How does a small protein hold on to a surface that mixes greasy side chains, charged groups and flexible loops? It must cover the nonpolar parts while giving any polar group it buries a partner to replace water. The surface here belongs to a head-tail adaptor protein from an Alphaproteobacteria bacterium, and the binder is a 93-residue miniprotein. All structures and binding changes below are a computational model's predictions, not observations.

Target sequence: MTAFSRSVDSLFAKLGVAATFQPRIGMNRAVTLIPKRPDEIIGLRQSDISSEVTLFDLRINEVADPKADDVVIYQGEEYRIIGEPRRDIHRLIWTVEAVKR

Starting binder: HSLNYPSTAPIEVEIDGEPVFVQAYVNEVGDGYEAVGLAVYHDGKPVPLSKYAEKIREALKRMIEEGELDEERVKVARAMISFIERFIEELRQ

Folding the sequences together gives this model.
């Protein structure tokens, strides 16, 4: 257990929102996620990410292997994951790009 | 195509008695990091870096000086400080 793991636990405790993760294959499961918009990350260039996507941070211990076309159900809306999900450097968080259906 | 830079785990700093979370998006450089983006959260919401930049920088420096961060978090904190210093310099121009 690292200080990073405790920081992630604290972050999700404060900012996390209940949602449902719907894999293409398998059963839906409840998750706690953090939604982000690309413009909330200072320093990223427009070429780095599309402004039409929503970002979701997911906990790796809740979703081990998210993939494109998996669905996040958040606030009653379906968001389809596009592209390749990206782990943080410490392998505690998945960041996924998704578009509302 | 997608987000090009991995994030780090956040660092929680205290500003005016309140927790603020800072998360970096980084490149690996040598045995450390270069931050290319920061997200800052206070009271469950994203907040503009320009409003908190100097206080975050000072809090991170204090945490390093006082030994509050392990070696790996020091590398992340230094990357955050360097990013913030560049950000502040760009605002002055």
């Amino acid at each position: 257990m690292t200080a990073f793991s405790r920081s992630v636990d604290s972050l999700f405790a404060k900012l996390g929102v209940a949602a449902t993760f719907q894999p293409r294959i398998g059963m839906n499961r409840a998750v706690t996620l953090i939604p982000k918009r690309p413009d909330e990350i200072i320093g990223l260039r427009q070429s780095d990410i599309s402004s039409e996507v929503t970002l979701f941070d997911l906990r790796i211990n809740e979703v081990a292997d998210p993939k494109a076309d998996d669905v996040v159900i958040y606030q009653g809306e379906e968001y389809r994951i596009i592209g390749e999900p990206r782990r943080d450097i410490h392998r505690l968080i998945w960041t996924v790009e998704a578009v509302k259906r | 195509h997608s987000l090009n830079y991995p994030s780090t785990a956040p660092i929680e700093v205290e500003i005016d008695g309140e927790p603020v979370f800072v998360q970096a998006y980084v490149n690996e450089v040598g045995d450390g990091y270069e931050a290319v983006g920061l997200a800052v959260y206070h009271d469950g919401k994203p907040v503009p870096l320009s409003k908190y930049a100097e206080k975050i920088r000072e809090a991170l420096k204090r945490m390093i000086e006082e030994g509050e961060l392990d070696e790996e978090r020091v590398k992340v904190a230094r990357a955050m400080i360097s990013f913030i210093e560049r950000f502040i310099e760009e605002l002055r121009q």

Each candidate is made from, and compared with, the baseline, meaning the best design so far. Residues belong to the binder unless marked as the target's.

What would you expect from S2E/L3E/A9K? Expect weaker binding, likely, so the baseline stays. In the opening loop, S2 grazes target D48 and E97 while L3's backbone hydrogen-bonds to target E97. On the first strand, A9 rests against target F4 and H90. The candidate has no reliable modelled pose, but adding negative charge near target acids plausibly hurts.

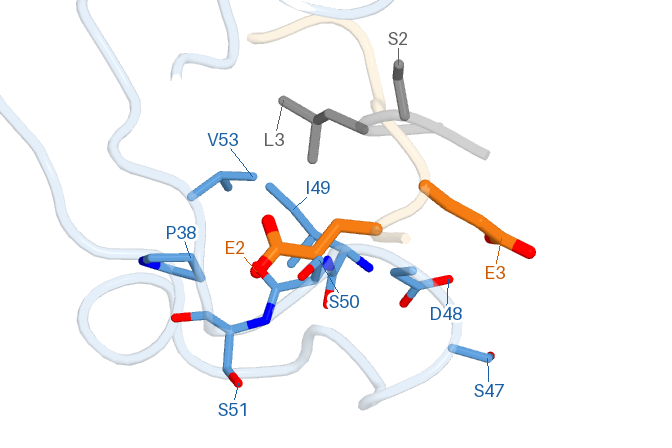
L3E and S2E laid onto the earlier pose near target S47, D48 and V53, with old side chains gray, new ones orange and target residues blue. Each close-up shows one of several predicted models, with close polar atoms joined by dashes; the description keeps to bonds found in a majority of the models.

Before ordering E28Q/P46L, would you predict better or worse binding? Neither; the prediction is about the same, and the baseline stands. E28, on the second strand, has no lasting target contact, and loop residue P46 leans on target E40. The candidate's placement is too uncertain to show what the replacements do.

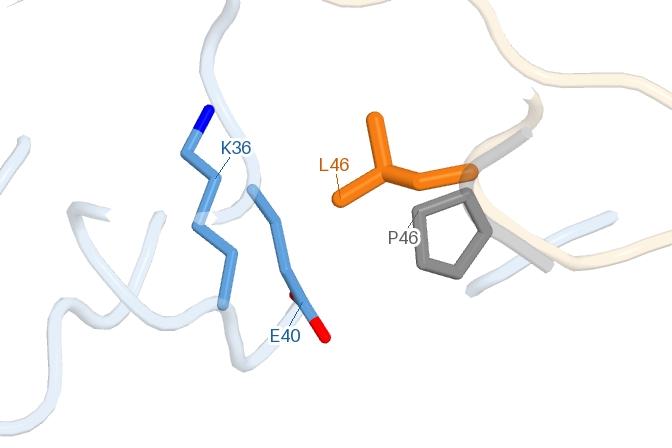
P46L with target K36 and E40.

How does predicted affinity change with A9S/F87M? It holds roughly steady, and neither mutation is kept. Serine adds a hydroxyl where A9 meets target F4, and methionine replaces a second-helix ring that lies against target I42. Methionine may preserve enough nonpolar character, though no dependable pose confirms this.

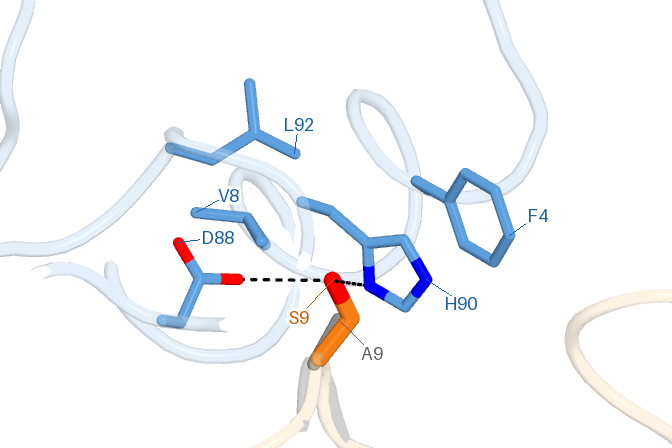
A9S with target F4, V8, D88 and H90.

What should N4E/E12Q do? Expect roughly unchanged binding and the same baseline. Loop position 4 only brushes target R86 with either side chain, so the new acid gains no salt bridge. On the first strand, glutamine gives up E12's hydrogen bond to target S10, apparently at little net cost.

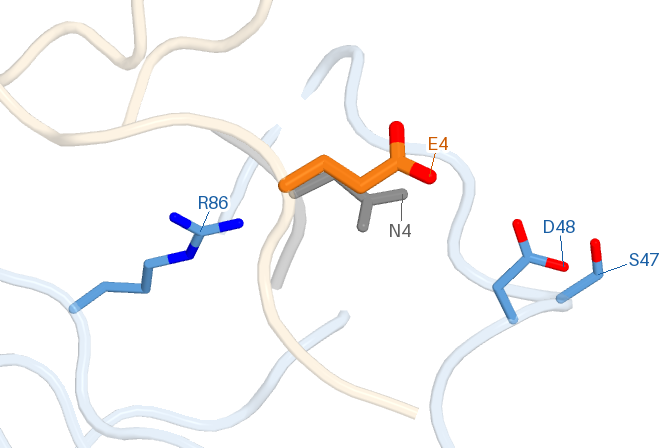
N4E with target S47, D48 and R86.

Would L3F/Y5F/I11V bind better or worse? Better, by prediction, and it becomes the baseline. F3 retains the backbone bond to target E97 and now nestles against target L44, I49, L55, T95 and E97. F5 keeps tyrosine's contact with target L44 and adds target D48, while strand position 11 has no steady contact before or after. Burying the new ring at position 3 is the likeliest explanation, though the mutations are not separated.

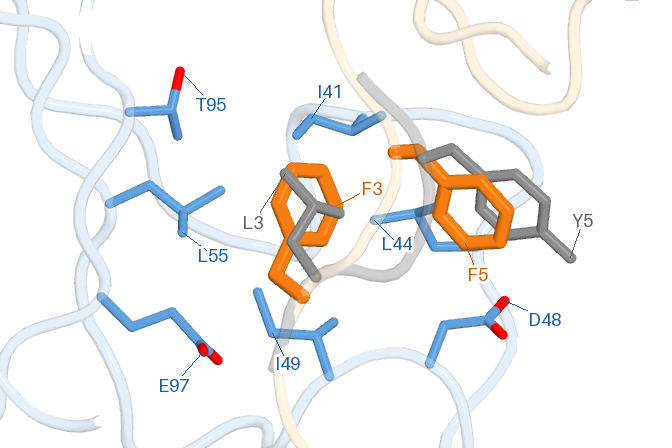
L3F and Y5F with target L44, D48, I49, L55, T95 and E97.

What happens to predicted affinity with G44P/R73E? It rises sharply, and both mutations are carried forward. In the second helix, R73 merely rests on target A3 and F4. E73 does so too, but also hydrogen-bonds to target T2 and the backbone of target A3 and F4. A carboxylate suits the exposed backbone NH groups at the start of a helix, which may explain the gain.

P44 loses glycine's faint touch on target K14 and L15, though it could help by stiffening its loop. Elsewhere, V11 reaches target F4 and E12 forms a salt bridge with target K14.

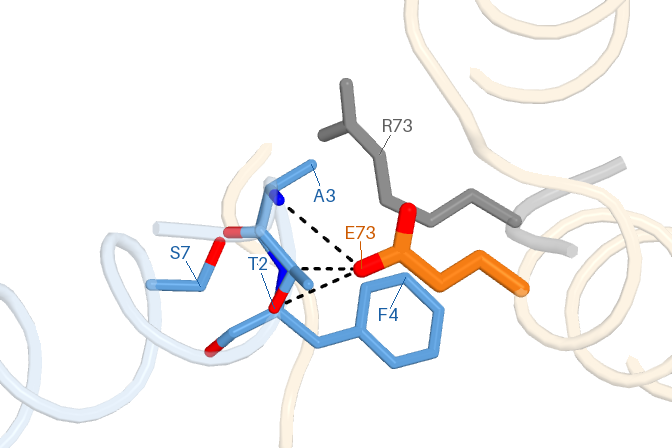
R73E with target T2, A3, F4 and S7.

What would you expect if N4D/S7V were applied? Expect little change in binding; the baseline stays. Like asparagine, D4 only skims target R86. On the first strand, V7 keeps serine's backbone pairing with target I89, a bond that needs no particular side chain.

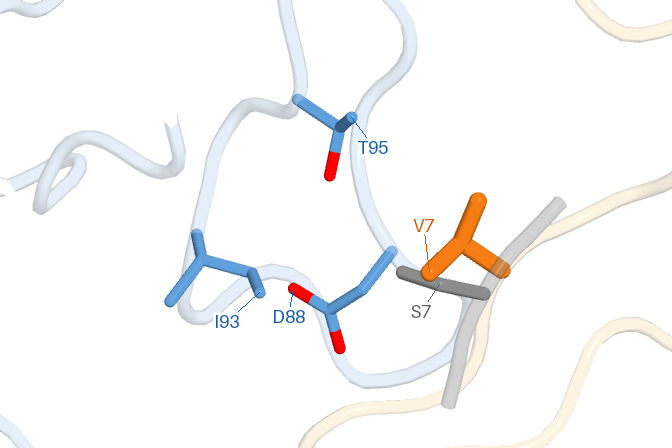
S7V with target D88, I93 and T95.

If you ordered L38H/L49F, should it bind better or worse? Worse; predicted binding drops, and it is set aside. Position 38, on the third strand, still pairs its backbone with target I42, and position 49, in the first helix, still presses on that residue. Elsewhere, P6 leaves target I89 and Q23 loses its bond to target D57, while Y41 gains one. Rings may fit less well than leucines here, but the contacts give no clear cause.

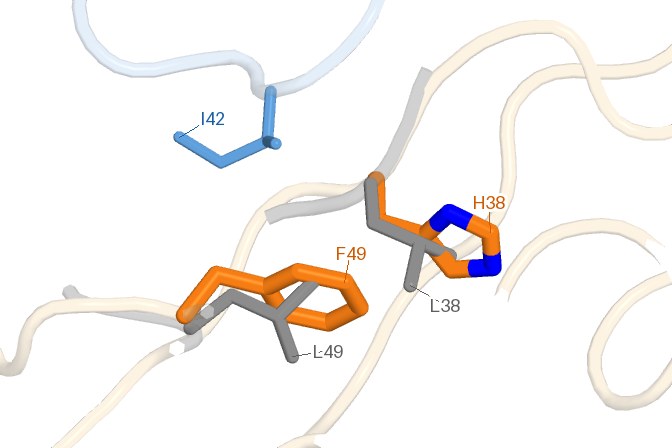
L38H and L49F with target I42.

How does P6D/P10S affect predicted affinity? It rises greatly, making this the new baseline. These first-strand prolines had rested on target I89 (P6) and target V8 and L11 (P10). Their replacements make only glancing contacts, D6 with target R86 and R87, and S10 with target F4, S7, L11 and I93.

The gains appear further along, where H1 and S2 form backbone hydrogen bonds with target S47. Backbone pairing with target I89 also passes from S7 to T8. Proline restricts the chain and lacks a backbone NH, so removing these two may let the segment settle differently.

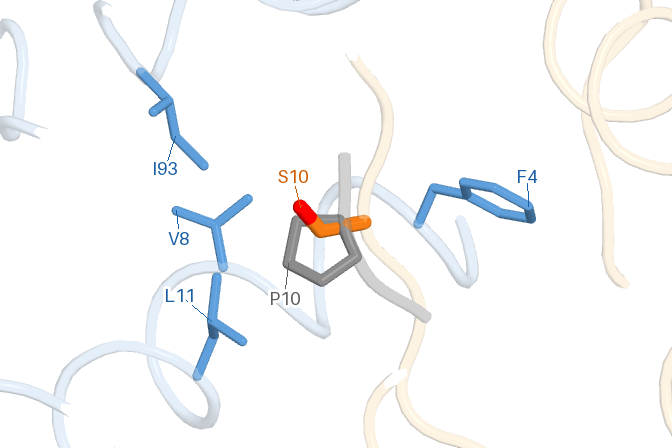
P10S with target F4, V8, L11 and I93.

What would you expect of D43V/A77I? Expect much weaker binding, so neither is kept. Loop residue D43 forms a salt bridge with target K14, which valine can only lean against. In the second helix, I77 reaches target F4 as alanine did not, but E73 loses its bond to that residue's backbone and E68 its pairing with target A3. Lost charge pairing and crowding could both contribute.

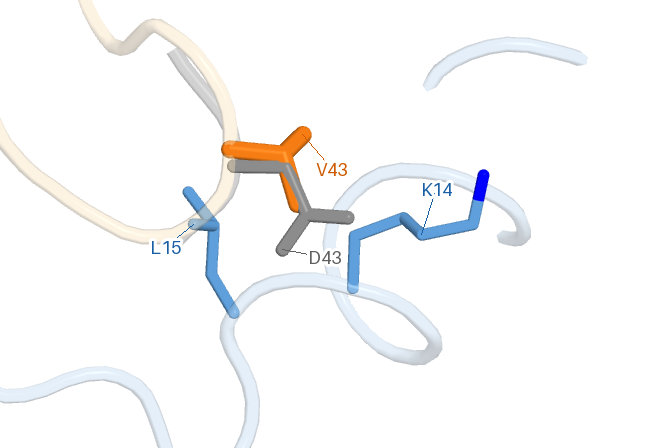
D43V with target K14 and L15.

Is Y25K/L38R likely to bind better or worse? Far worse, the model predicts, and the baseline holds. On the second strand, Y25 hydrogen-bonds to target K36 and covers target I41 and L44, while L38 pairs with target I42. The candidate cannot be placed reliably, but positive charges beside a lysine and a greasy loop would plausibly be unwelcome.

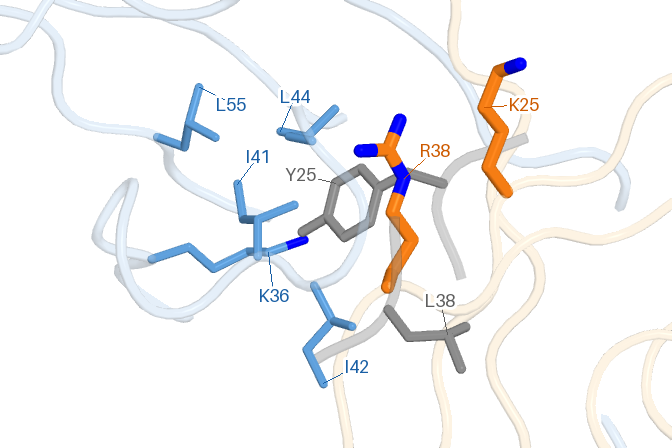
L38R and Y25K with target K36, I41, I42, L44 and L55.

Where does predicted affinity go with T8A/E12D/Y41T? It falls, and the candidate is dropped. A8 preserves the backbone pairing with target I89, but the shorter D12 loses the bonds to target S7 and S10. On the third strand, T41 still touches target L15 but lacks tyrosine's bond to target E40. The opening loop also releases target S47. Shorter side chains may simply fail to reach their partners.

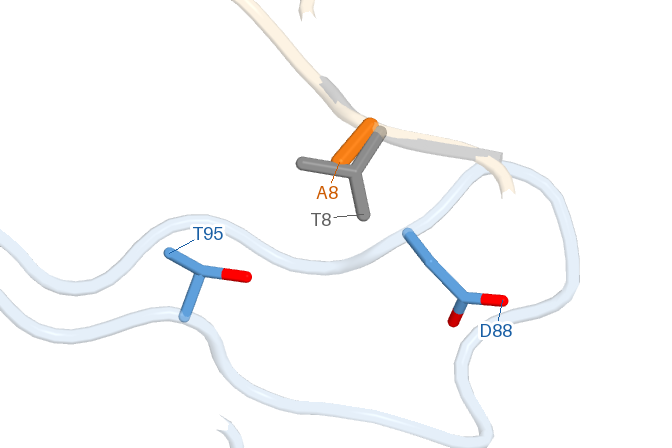
T8A with target D88 and T95.

What should follow from S2T/V36W? Expect weaker binding, likely, leaving the baseline in place. T2 touches target V53 and keeps a backbone bond to target E97, but loses serine's bonds to target S47 and its side-chain bond to target E97. On the third strand, W36 lies against target L44, which valine only grazes. The added packing seems not to repay the lost hydrogen bonds.

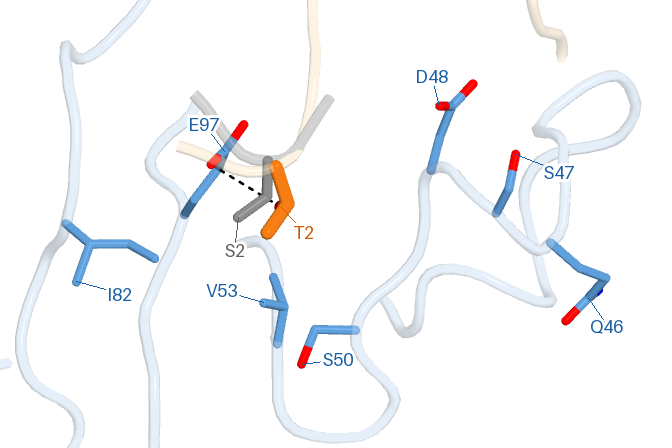
S2T with target Q46, S47, V53 and E97.

Would an order of Y25E/P44F buy better or worse binding? Neither; predicted binding is about the same, so the baseline remains. E25 replaces tyrosine's hydrogen bond to target K36 with a salt bridge and still contacts target I41 and L44. F44 leans on target K14, which proline only skims. Meanwhile Q23 loses its bond to target K36 and Y41 its bond to target E40, so gains and losses may cancel.

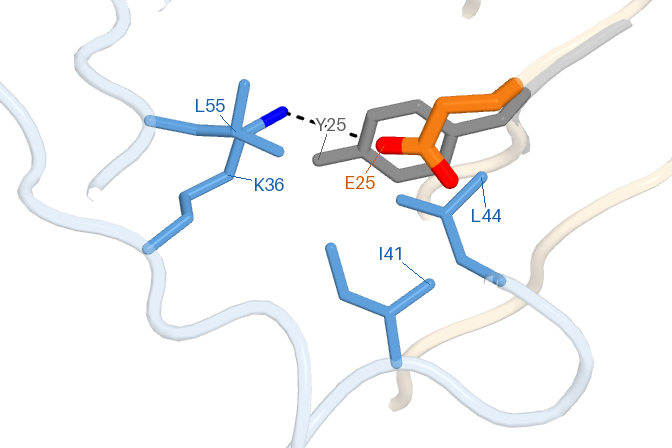
Y25E with target K36, I41, L44 and L55.

What does V36F/D43N do to predicted affinity? It falls, and both mutations are discarded. F36, like valine, only brushes target I42, G43 and L44. N43 stays against target K14 but cannot form the salt bridge, and the bonds to target S47 disappear too. Both neutral replacements for D43 accompany a drop, suggesting that its charge matters, although neither comes alone.

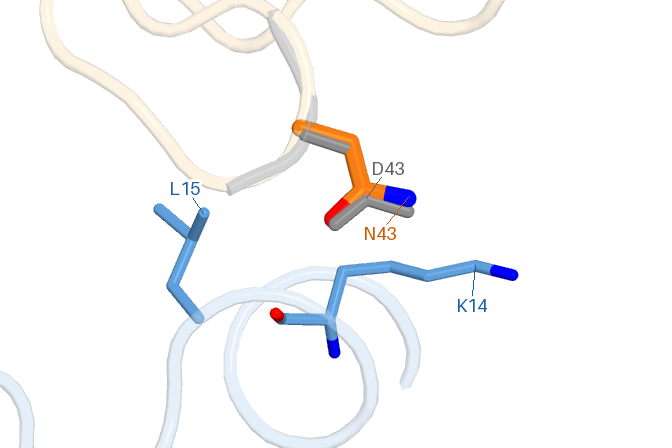
D43N with target K14 and L15.

What would you expect from F5I/F87W? Expect weaker binding, probably; the baseline is unchanged. I5 keeps the backbone bond to target R86 but loses the ring's packing against target R86 and T95. W87 meets target I42 just as phenylalanine does. The opening loop again lets go of target S47, perhaps because the ring at position 5 helps seat it.

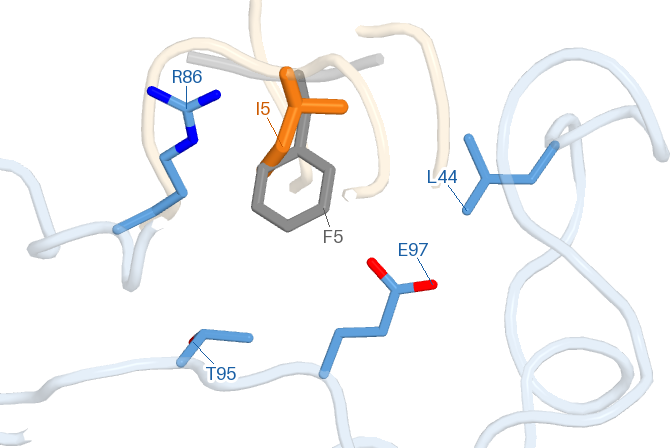
F5I with target L44, R86, T95 and E97.

Should F3S/T8A/L49Y bind better or worse? Much worse; predicted binding drops steeply, and it is not kept. F3 sits among target P38, L44, R45, Q46, V53, L55 and E97, whereas S3 offers only a hydrogen bond to target R86. A8 and Y49 retain their predecessors' contacts with target I89 and I42 respectively, but the bonds to target S47 vanish. Emptying the pocket around position 3 is the most plausible cause.

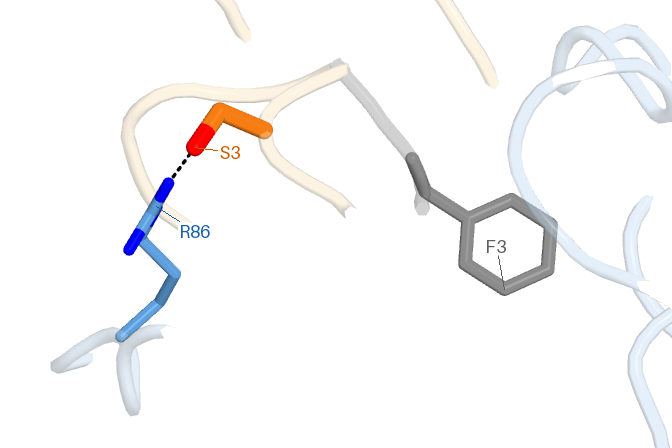
F3S near target R86, with the old binder laid onto the new pose.

The best design overall carries L3F/Y5F/P6D/P10S/I11V/G44P/R73E. It is predicted to bind far better than the starting binder, and its interface is modelled with confidence.

Final binder: HSFNFDSTASVEVEIDGEPVFVQAYVNEVGDGYEAVGLAVYHDPKPVPLSKYAEKIREALKRMIEEGELDEEEVKVARAMISFIERFIEELRQ

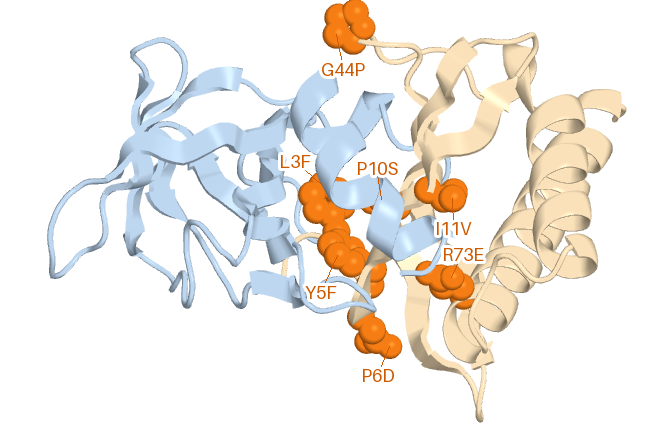
The final complex, with the target pale blue, the binder pale orange and side chains that differ from the start as orange spheres.

So what does this target want? The predictions favor an aromatic ring at binder position 3, among target L44, V53 and L55, and another at position 5, against target R86 and T95. Around them, they favor serine at position 2 bonding to target S47 and E97, and a proline-free first strand pairing with target I89. They favor acids at position 73, facing target T2 and the backbone just beyond it, and at position 43, facing target K14. Position 25 appears to accept tyrosine or glutamate beside target K36, while L38, L49, F83 and F87 hold target I42.

The predictions disfavor small polar or acidic residues at position 3, a neutral residue at 43, positive charge at 25 and 38, and extra bulk at 36, 49 and 77. Because every candidate combines mutations, these are inferences about the positions, and real binding remains untested.